# Designing a minibinder against a tick salivary peptide

A phenylalanine at the start of a target helix, just past a short loop, is the landmark of this site. From it, a strip of mostly nonpolar side chains runs between helices, bordered by charged residues. The target is a secreted salivary gland peptide from hard ticks (Ixodidae), possibly a single domain of it.

Target sequence: MVDNSSDVFSLLKKICTLQEERAYTYRLFEEGHKIYLSTGPNYDFPTFRELVCEVTQEFKRISAGMVDIERRLRSDCNAAHLADYVRALLDEEKVKLELTARLQLAKQDLLDNPDEHKNQADVVTMKKR

Starting minibinder, 73 residues: MSSSSSSSIRSVFRRLKRRARSSGSEASSLDAVLARMYSKMPRDERPHAFKLLLAYLLYGVFGDEEEVARFLR

Here is the predicted structure of the unmutated complex.
Amino acid sequence: MVDNSSDVFSLLKKICTLQEERAYTYRLFEEGHKIYLSTGPNYDFPTFRELVCEVTQEFKRISAGMVDIERRLRSDCNAAHLADYVRALLDEEKVKLELTARLQLAKQDLLDNPDEHKNQADVVTMKKR
Amino acid sequence: MSSSSSSSIRSVFRRLKRRARSSGSEASSLDAVLARMYSKMPRDERPHAFKLLLAYLLYGVFGDEEEVARFLR
């Protein structure tokens, strides 16, 4: 049971599914943010807040699923190298979500300071990269 | 403004909910979480509701107080 290759394969398949769900969640989060910014100057903050709550729950569920897979690979499947790979993904996800939040802050700051023409160019350049 | 509801945030919200059967009960009321974060935030940063919402996101996903503290400073 512990060293069953079909158990490892099914865990790897679940990683792929969770990563697909995460990418979809990011696309919806980014789409919702763009729509929110377009509601200015009377920003629809309450509706965007509802979206953020749901996005939070979705990312939390996905992250918890990845943590569980890491634990099972390390403890149950004796596959420490695969568990280390999952930990690396989790660390990268934390960095990516923080950077996404900082980018959204920067876009909001640009709209709040419309007399800063150079900021618009910087945001576009940052997004392309 | 209100006439653009076909591409509204509510449409994005419904697509997200269709994929996941999430309940708001575990996340608590978003208002309650934001209120707790507001009380811990330095007073001079309280007008930044949008920044607090993003801090809620980061804390809700990772539960890392140091990350949130860095983000808020």

All structures and binding effects here were computed, and would need experiments to confirm them.

In the starting model, the binder's third helix lay along the strip, from that phenylalanine, the target's F45, to its L97 and K94. The first helix leaned against the target's L28 and L51, and the fourth reached its L105. Each candidate was made from the best design so far, the baseline, and compared with it. Replacements came in pairs, so neither could be judged alone.

## The third helix and its nonpolar strip

When Y56Q and F62L were applied to the binder, predicted binding went down sharply. Y56 had rested on the target's T56, and F62 on its K94 and L97. The candidate could not be placed reliably, so the cost of removing these rings could not be traced to particular contacts.

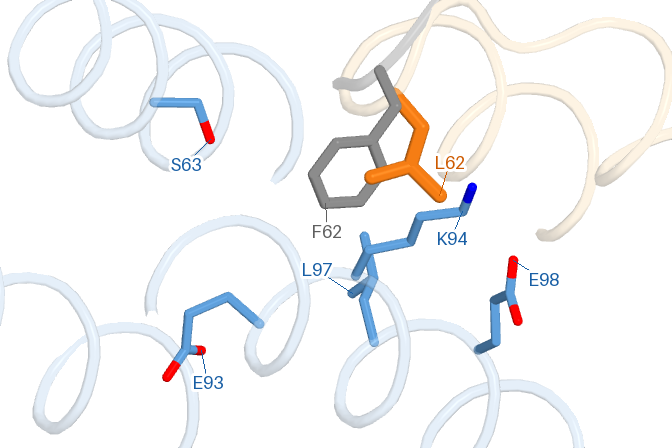
F62L near the target's K94 and L97, with the old side chain gray, the new one orange and target residues blue. Throughout, dashed lines are the polar contacts of just the one model drawn; the text follows the consensus of the predictions, so the two can differ.

The candidate with K51S and F62V was predicted to bind far more weakly than the baseline. K51 had touched the target's L105, probably through the nonpolar stem that serine lacks. Valine is short and a poor helix former, and may not have reached the target's L97, but no dependable complex emerged to check this.

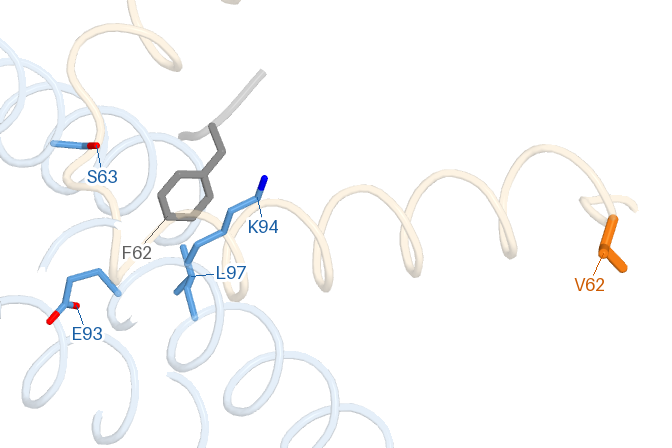
F62V, laid onto the earlier design's pose, beside the target's K94 and L97.

With L54A and L58F, the modelled complex weakened greatly. The binder's L54 had covered the target's A101, Q104 and L105, while L58 met its L97 and E98. The binding mode became uncertain; plausibly, alanine left a hollow while phenylalanine crowded the next turn.

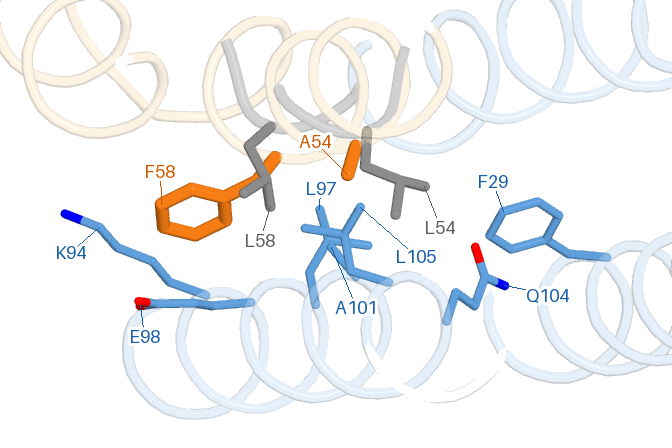
L54A and L58F facing the target's L97, E98, A101, Q104 and L105.

Predicted affinity was about retained with A49R and F62M. The new arginine touched the target's F45 as alanine had, and methionine kept the contacts with the target's K94 and L97. Although binder R10 lost its hydrogen bond to target T47, a long, flexible side chain appeared an adequate substitute at 62.

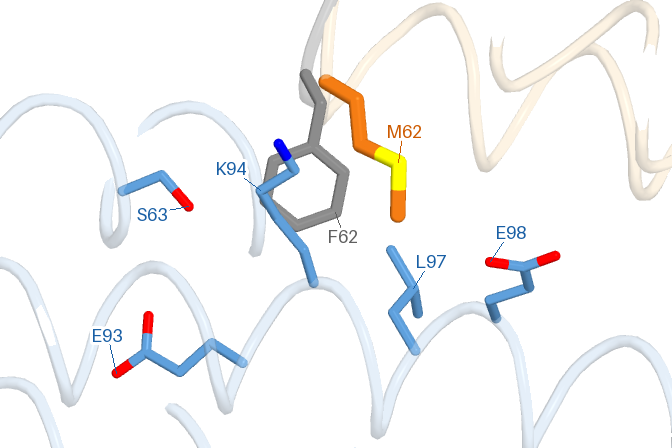
F62M alongside the target's K94 and L97.

In the model, binding after L58W and F71I moved steeply downward. The binder's F71 had spread over the target's A101, R102 and L105. No trustworthy placement remained, but this second large loss with a ring at 58 suggested limited room beside the target's L97.

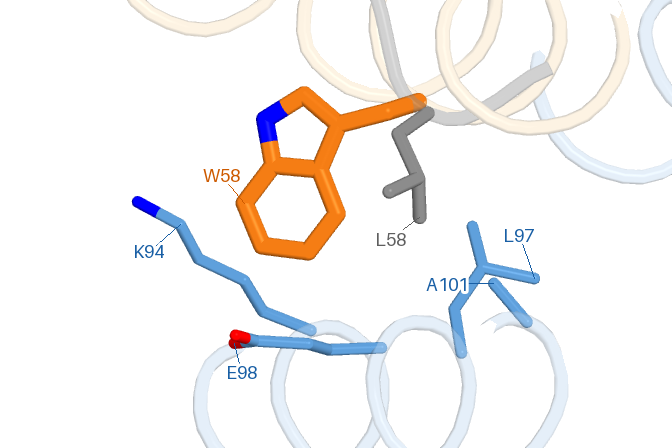
L58W near the target's L97 and E98.

On the prediction, F50L and L54Y made binding stronger. Leucine at 50 gave up the target's H33, Y36 and Q104 but kept its F45, F48, L105 and Q108. Tyrosine at 54 preserved the old contacts, reached the target's F48 and hydrogen-bonded to its Q104. These binder positions are a turn apart, so shrinking one may have made room for a ring at the other, with a hydroxyl suited to the glutamine. Binder R46 also gained a salt bridge to target D112. Both replacements entered the baseline.

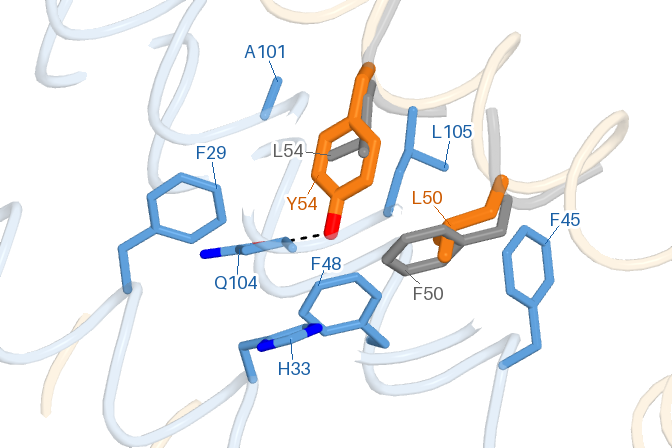
F50L and L54Y among the target's F45, F48, Q104 and L105.

Once K51Q and L53A were introduced, predicted binding went down. Glutamine still met the target's L105, but where L53 had touched the target's F45, F48, R49 and V52, alanine reached only F45. Binder R46 lost its salt bridge too. The emptied nonpolar space seemed the likelier cause.

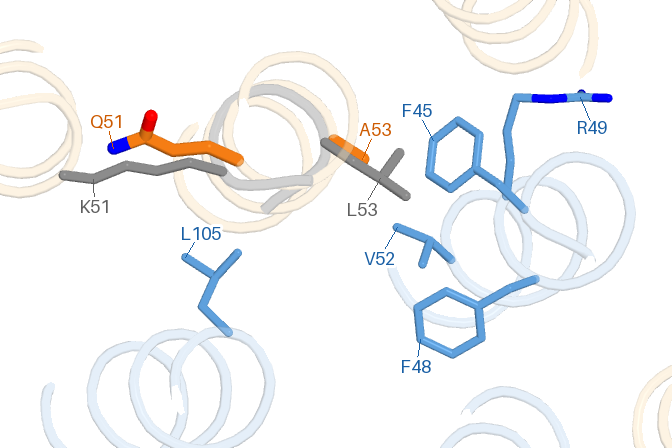
L53A and K51Q with the target's F45, F48, R49, V52 and L105.

## The first helix and the flanks of the strip

Evaluated next, F13Y with K17N was expected to bind about as strongly as the baseline. Neither binder position held a persistent contact in that baseline. Tyrosine found the target's E54, while asparagine found nothing. The R46 salt bridge disappeared here as well, suggesting that it was dispensable.

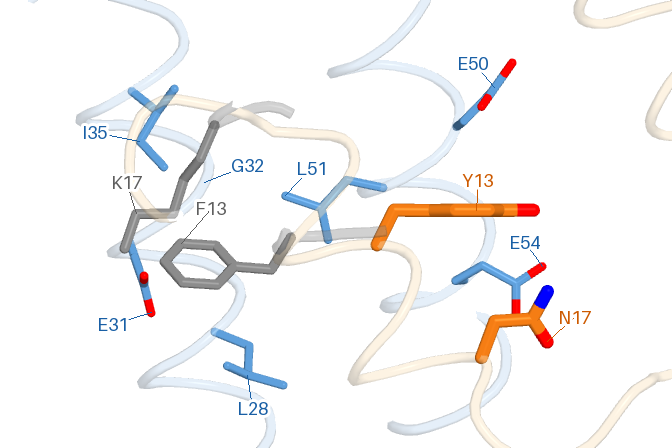
F13Y and K17N near the target's I35, E50, L51 and E54.

With F13V and E67D, the modelled complex held much as before. Valine settled against the target's E50 and L51. Aspartate at 67 formed a salt bridge with the target's K94, without glutamate's close approach to the like-charged E98. That looked favorable, but binder R46 and D64 lost contacts, and the changes may have cancelled. The baseline stayed.

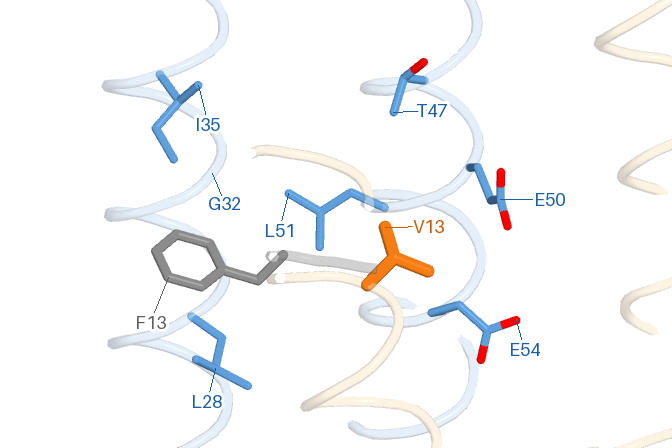
F13V beside the target's E50 and L51.

Predicted affinity diminished with A49F and F71Y. Phenylalanine at 49 made fuller contact with the target's F45, which alanine had only grazed. Tyrosine at 71, however, kept only the target's R102 and left its A101 and L105. The hydroxyl may have drawn the ring away from that nonpolar patch.

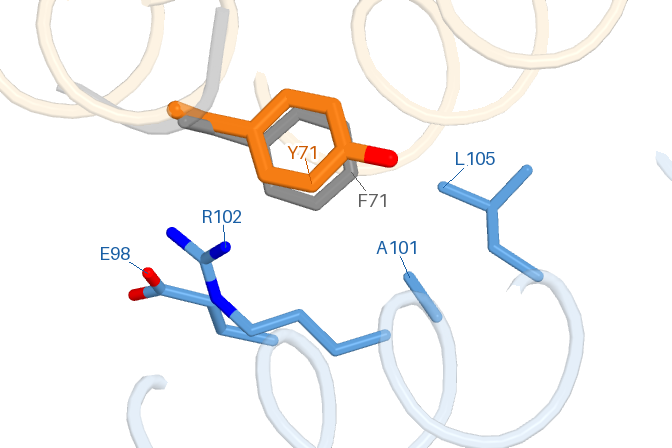
F71Y near the target's A101, R102 and L105.

After L53I and Y54I, computed binding moved far downward. No reliable arrangement was found. Isoleucine cannot supply tyrosine's hydrogen bond to the target's Q104, and adjacent side chains that branch close to the backbone may have suited the helix poorly.

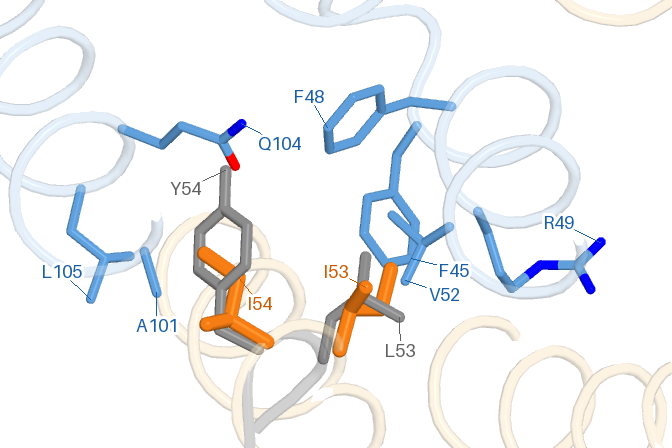
L53I and Y54I facing the target's F48, V52, Q104 and L105.

F13L and L58I, on this prediction, made binding weaker. Leucine at 13 touched the target's E50 and L51, as valine had without a net penalty. Isoleucine at 58 kept the target's L97 but lost its E98, so suspicion fell on 58, where shape seemed to matter as well as size.

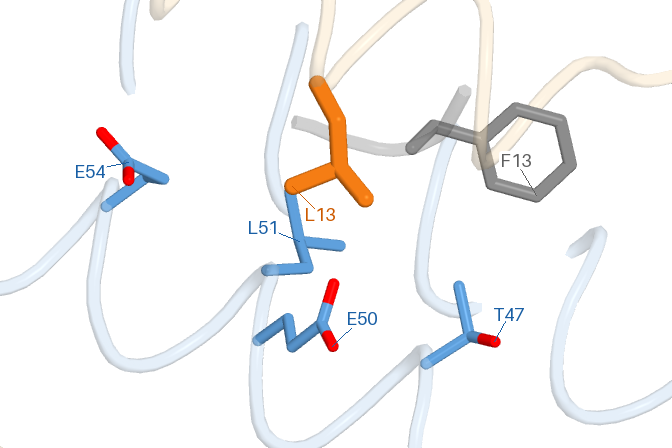
F13L, with the old binder laid onto the new pose, near the target's E50 and L51.

## The loop before F45 and the patch around K94

With A35F and F62Y applied, predicted binding stayed roughly flat. The new phenylalanine in the second helix reached the target's D44 and P46, where alanine had made no lasting contact. Tyrosine at 62 kept the target's K94 and L97 and added a hydrogen bond to the K94 backbone. The contacts did not explain why these additions brought no gain.

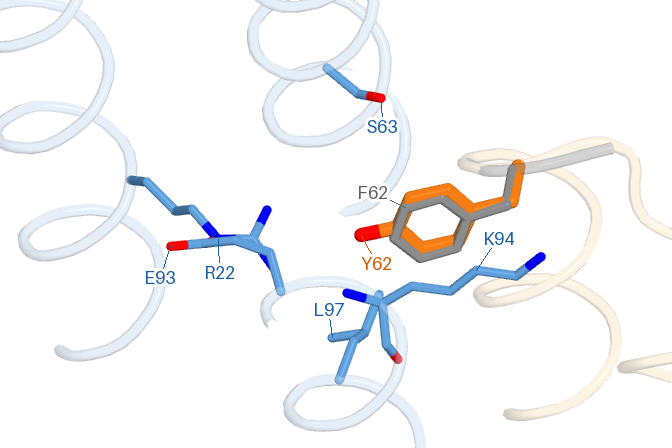
F62Y beside the target's E93, K94 and L97.

The candidate carrying Y38F and S39N was predicted to bind more strongly than the baseline. Residue 38 kept the target's F45 and added its Y43. Serine at 39 had lacked a steady partner, whereas asparagine lay against the target's N42 and Y43 and hydrogen-bonded to the Y43 backbone. Loops often expose backbone groups, which a small amide is well suited to meet. The first helix also shifted its contacts, with binder I9 reaching the target's E54 and V55. This became the baseline.

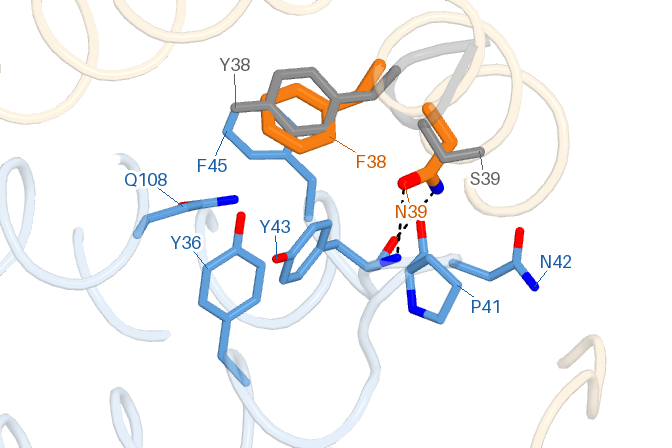
Y38F and S39N at the target's N42, Y43 and F45.

Following R46A and F71E, the modelled complex weakened severely. Alanine lost the salt bridge to the target's D112, and glutamate made no lasting contact in place of the ring on the target's A101, R102 and L105. The binder shifted, its I9 moving to the target's I35, Y36 and T47. Since the bridge had been lost before at no evident cost, a charge facing the nonpolar patch was the more plausible problem.

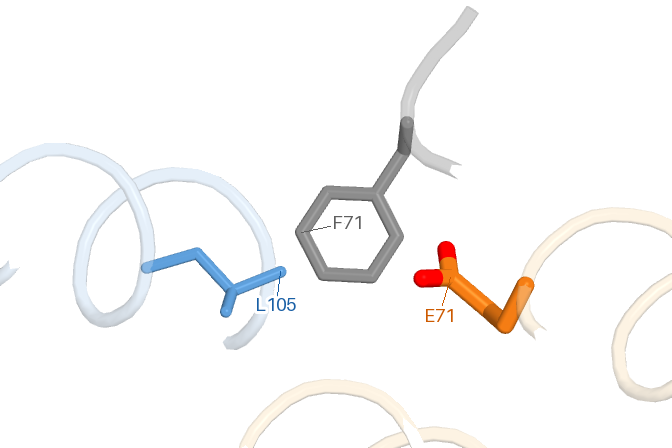
F71E near the target's L105, with the old binder laid onto the new pose.

For R46N with F62H, predicted affinity fell below the baseline. Asparagine did not hold the target's D112. Histidine kept the target's K94 and L97 but lost its E93, which F62 touched in this baseline, and a more polar ring may cover L97 less favorably. The binder shifted as in the previous candidate, hinting that R46 helped to set its position.

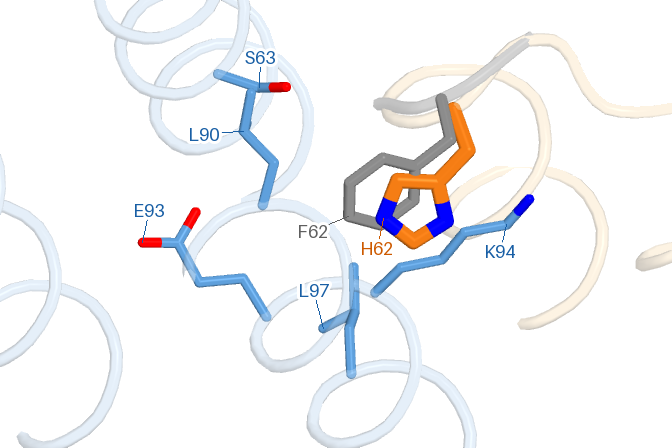
F62H among the target's E93, K94 and L97.

## Around the target's T56 and L105

According to the model, binding after P47R and L57Q moved upward. Arginine, like proline, merely brushed the target's L105 and D109, though removing a proline may have steadied the third helix. Glutamine at 57 kept leucine's contacts with the target's F29, T56 and L97, added its V52 and hydrogen-bonded to T56. A polar group can suit a nonpolar strip when it has a partner, and the threonine hydroxyl probably supplied one. Both replacements were carried forward.

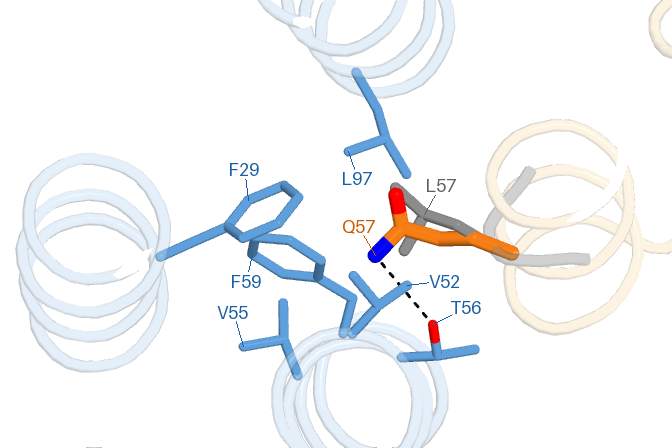
L57Q among the target's F29, V52, T56 and L97.

K17R and F71L made no real difference to predicted binding. Arginine touched the target's I35, as lysine did in this baseline. Leucine at 71 lost the target's A101 and only skimmed its R102 and L105, but binder R70 gained a backbone hydrogen bond with R102, perhaps compensating. The baseline was kept.

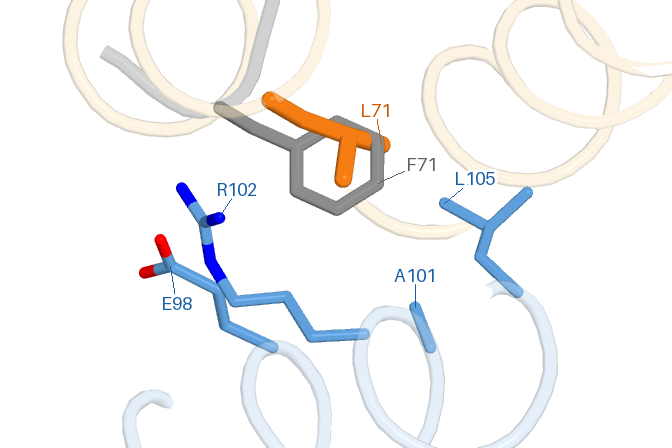
F71L near the target's A101, R102 and L105.

## The assembled interface

The best design combined Y38F, S39N, P47R, F50L, L54Y and L57Q. It was predicted to bind far better than the start, with a confidently modelled interface.

Final sequence: MSSSSSSSIRSVFRRLKRRARSSGSEASSLDAVLARMFNKMPRDERRHALKLLYAYQLYGVFGDEEEVARFLR

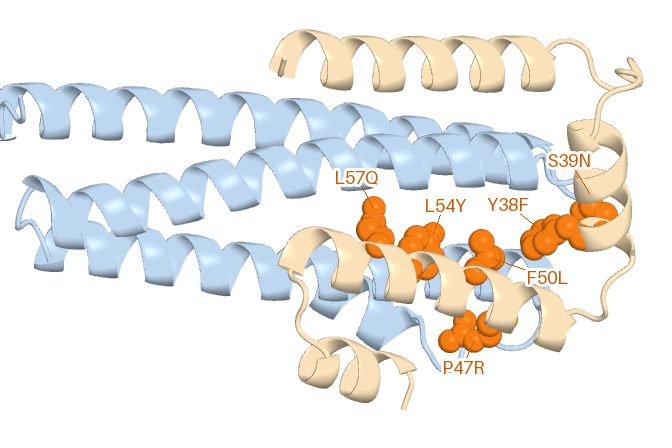
The final complex, with the target pale blue, the binder pale orange and side chains that differ from the start as orange spheres.

The predictions favored a third helix that fills the strip closely: leucines at binder positions 50 and 53 around the target's F45, F48 and V52, and another at 58 against its L97. They favored polar groups with specific partners, namely tyrosine at 54 for the target's Q104, glutamine at 57 for its T56, and asparagine at 39 for its Y43 backbone, beside phenylalanine at 38.

At the edges, phenylalanine, tyrosine or methionine served at binder position 62, and phenylalanine or leucine at 71. Positions 13 and 17 were permissive, while arginine at 46 seemed worth keeping opposite the target's D112.

With the caution that every replacement had a companion, the predictions argued against alanine or isoleucine at 53 and 54, rings or isoleucine at 58, leucine, valine or histidine at 62, and glutamate, tyrosine or isoleucine at 71.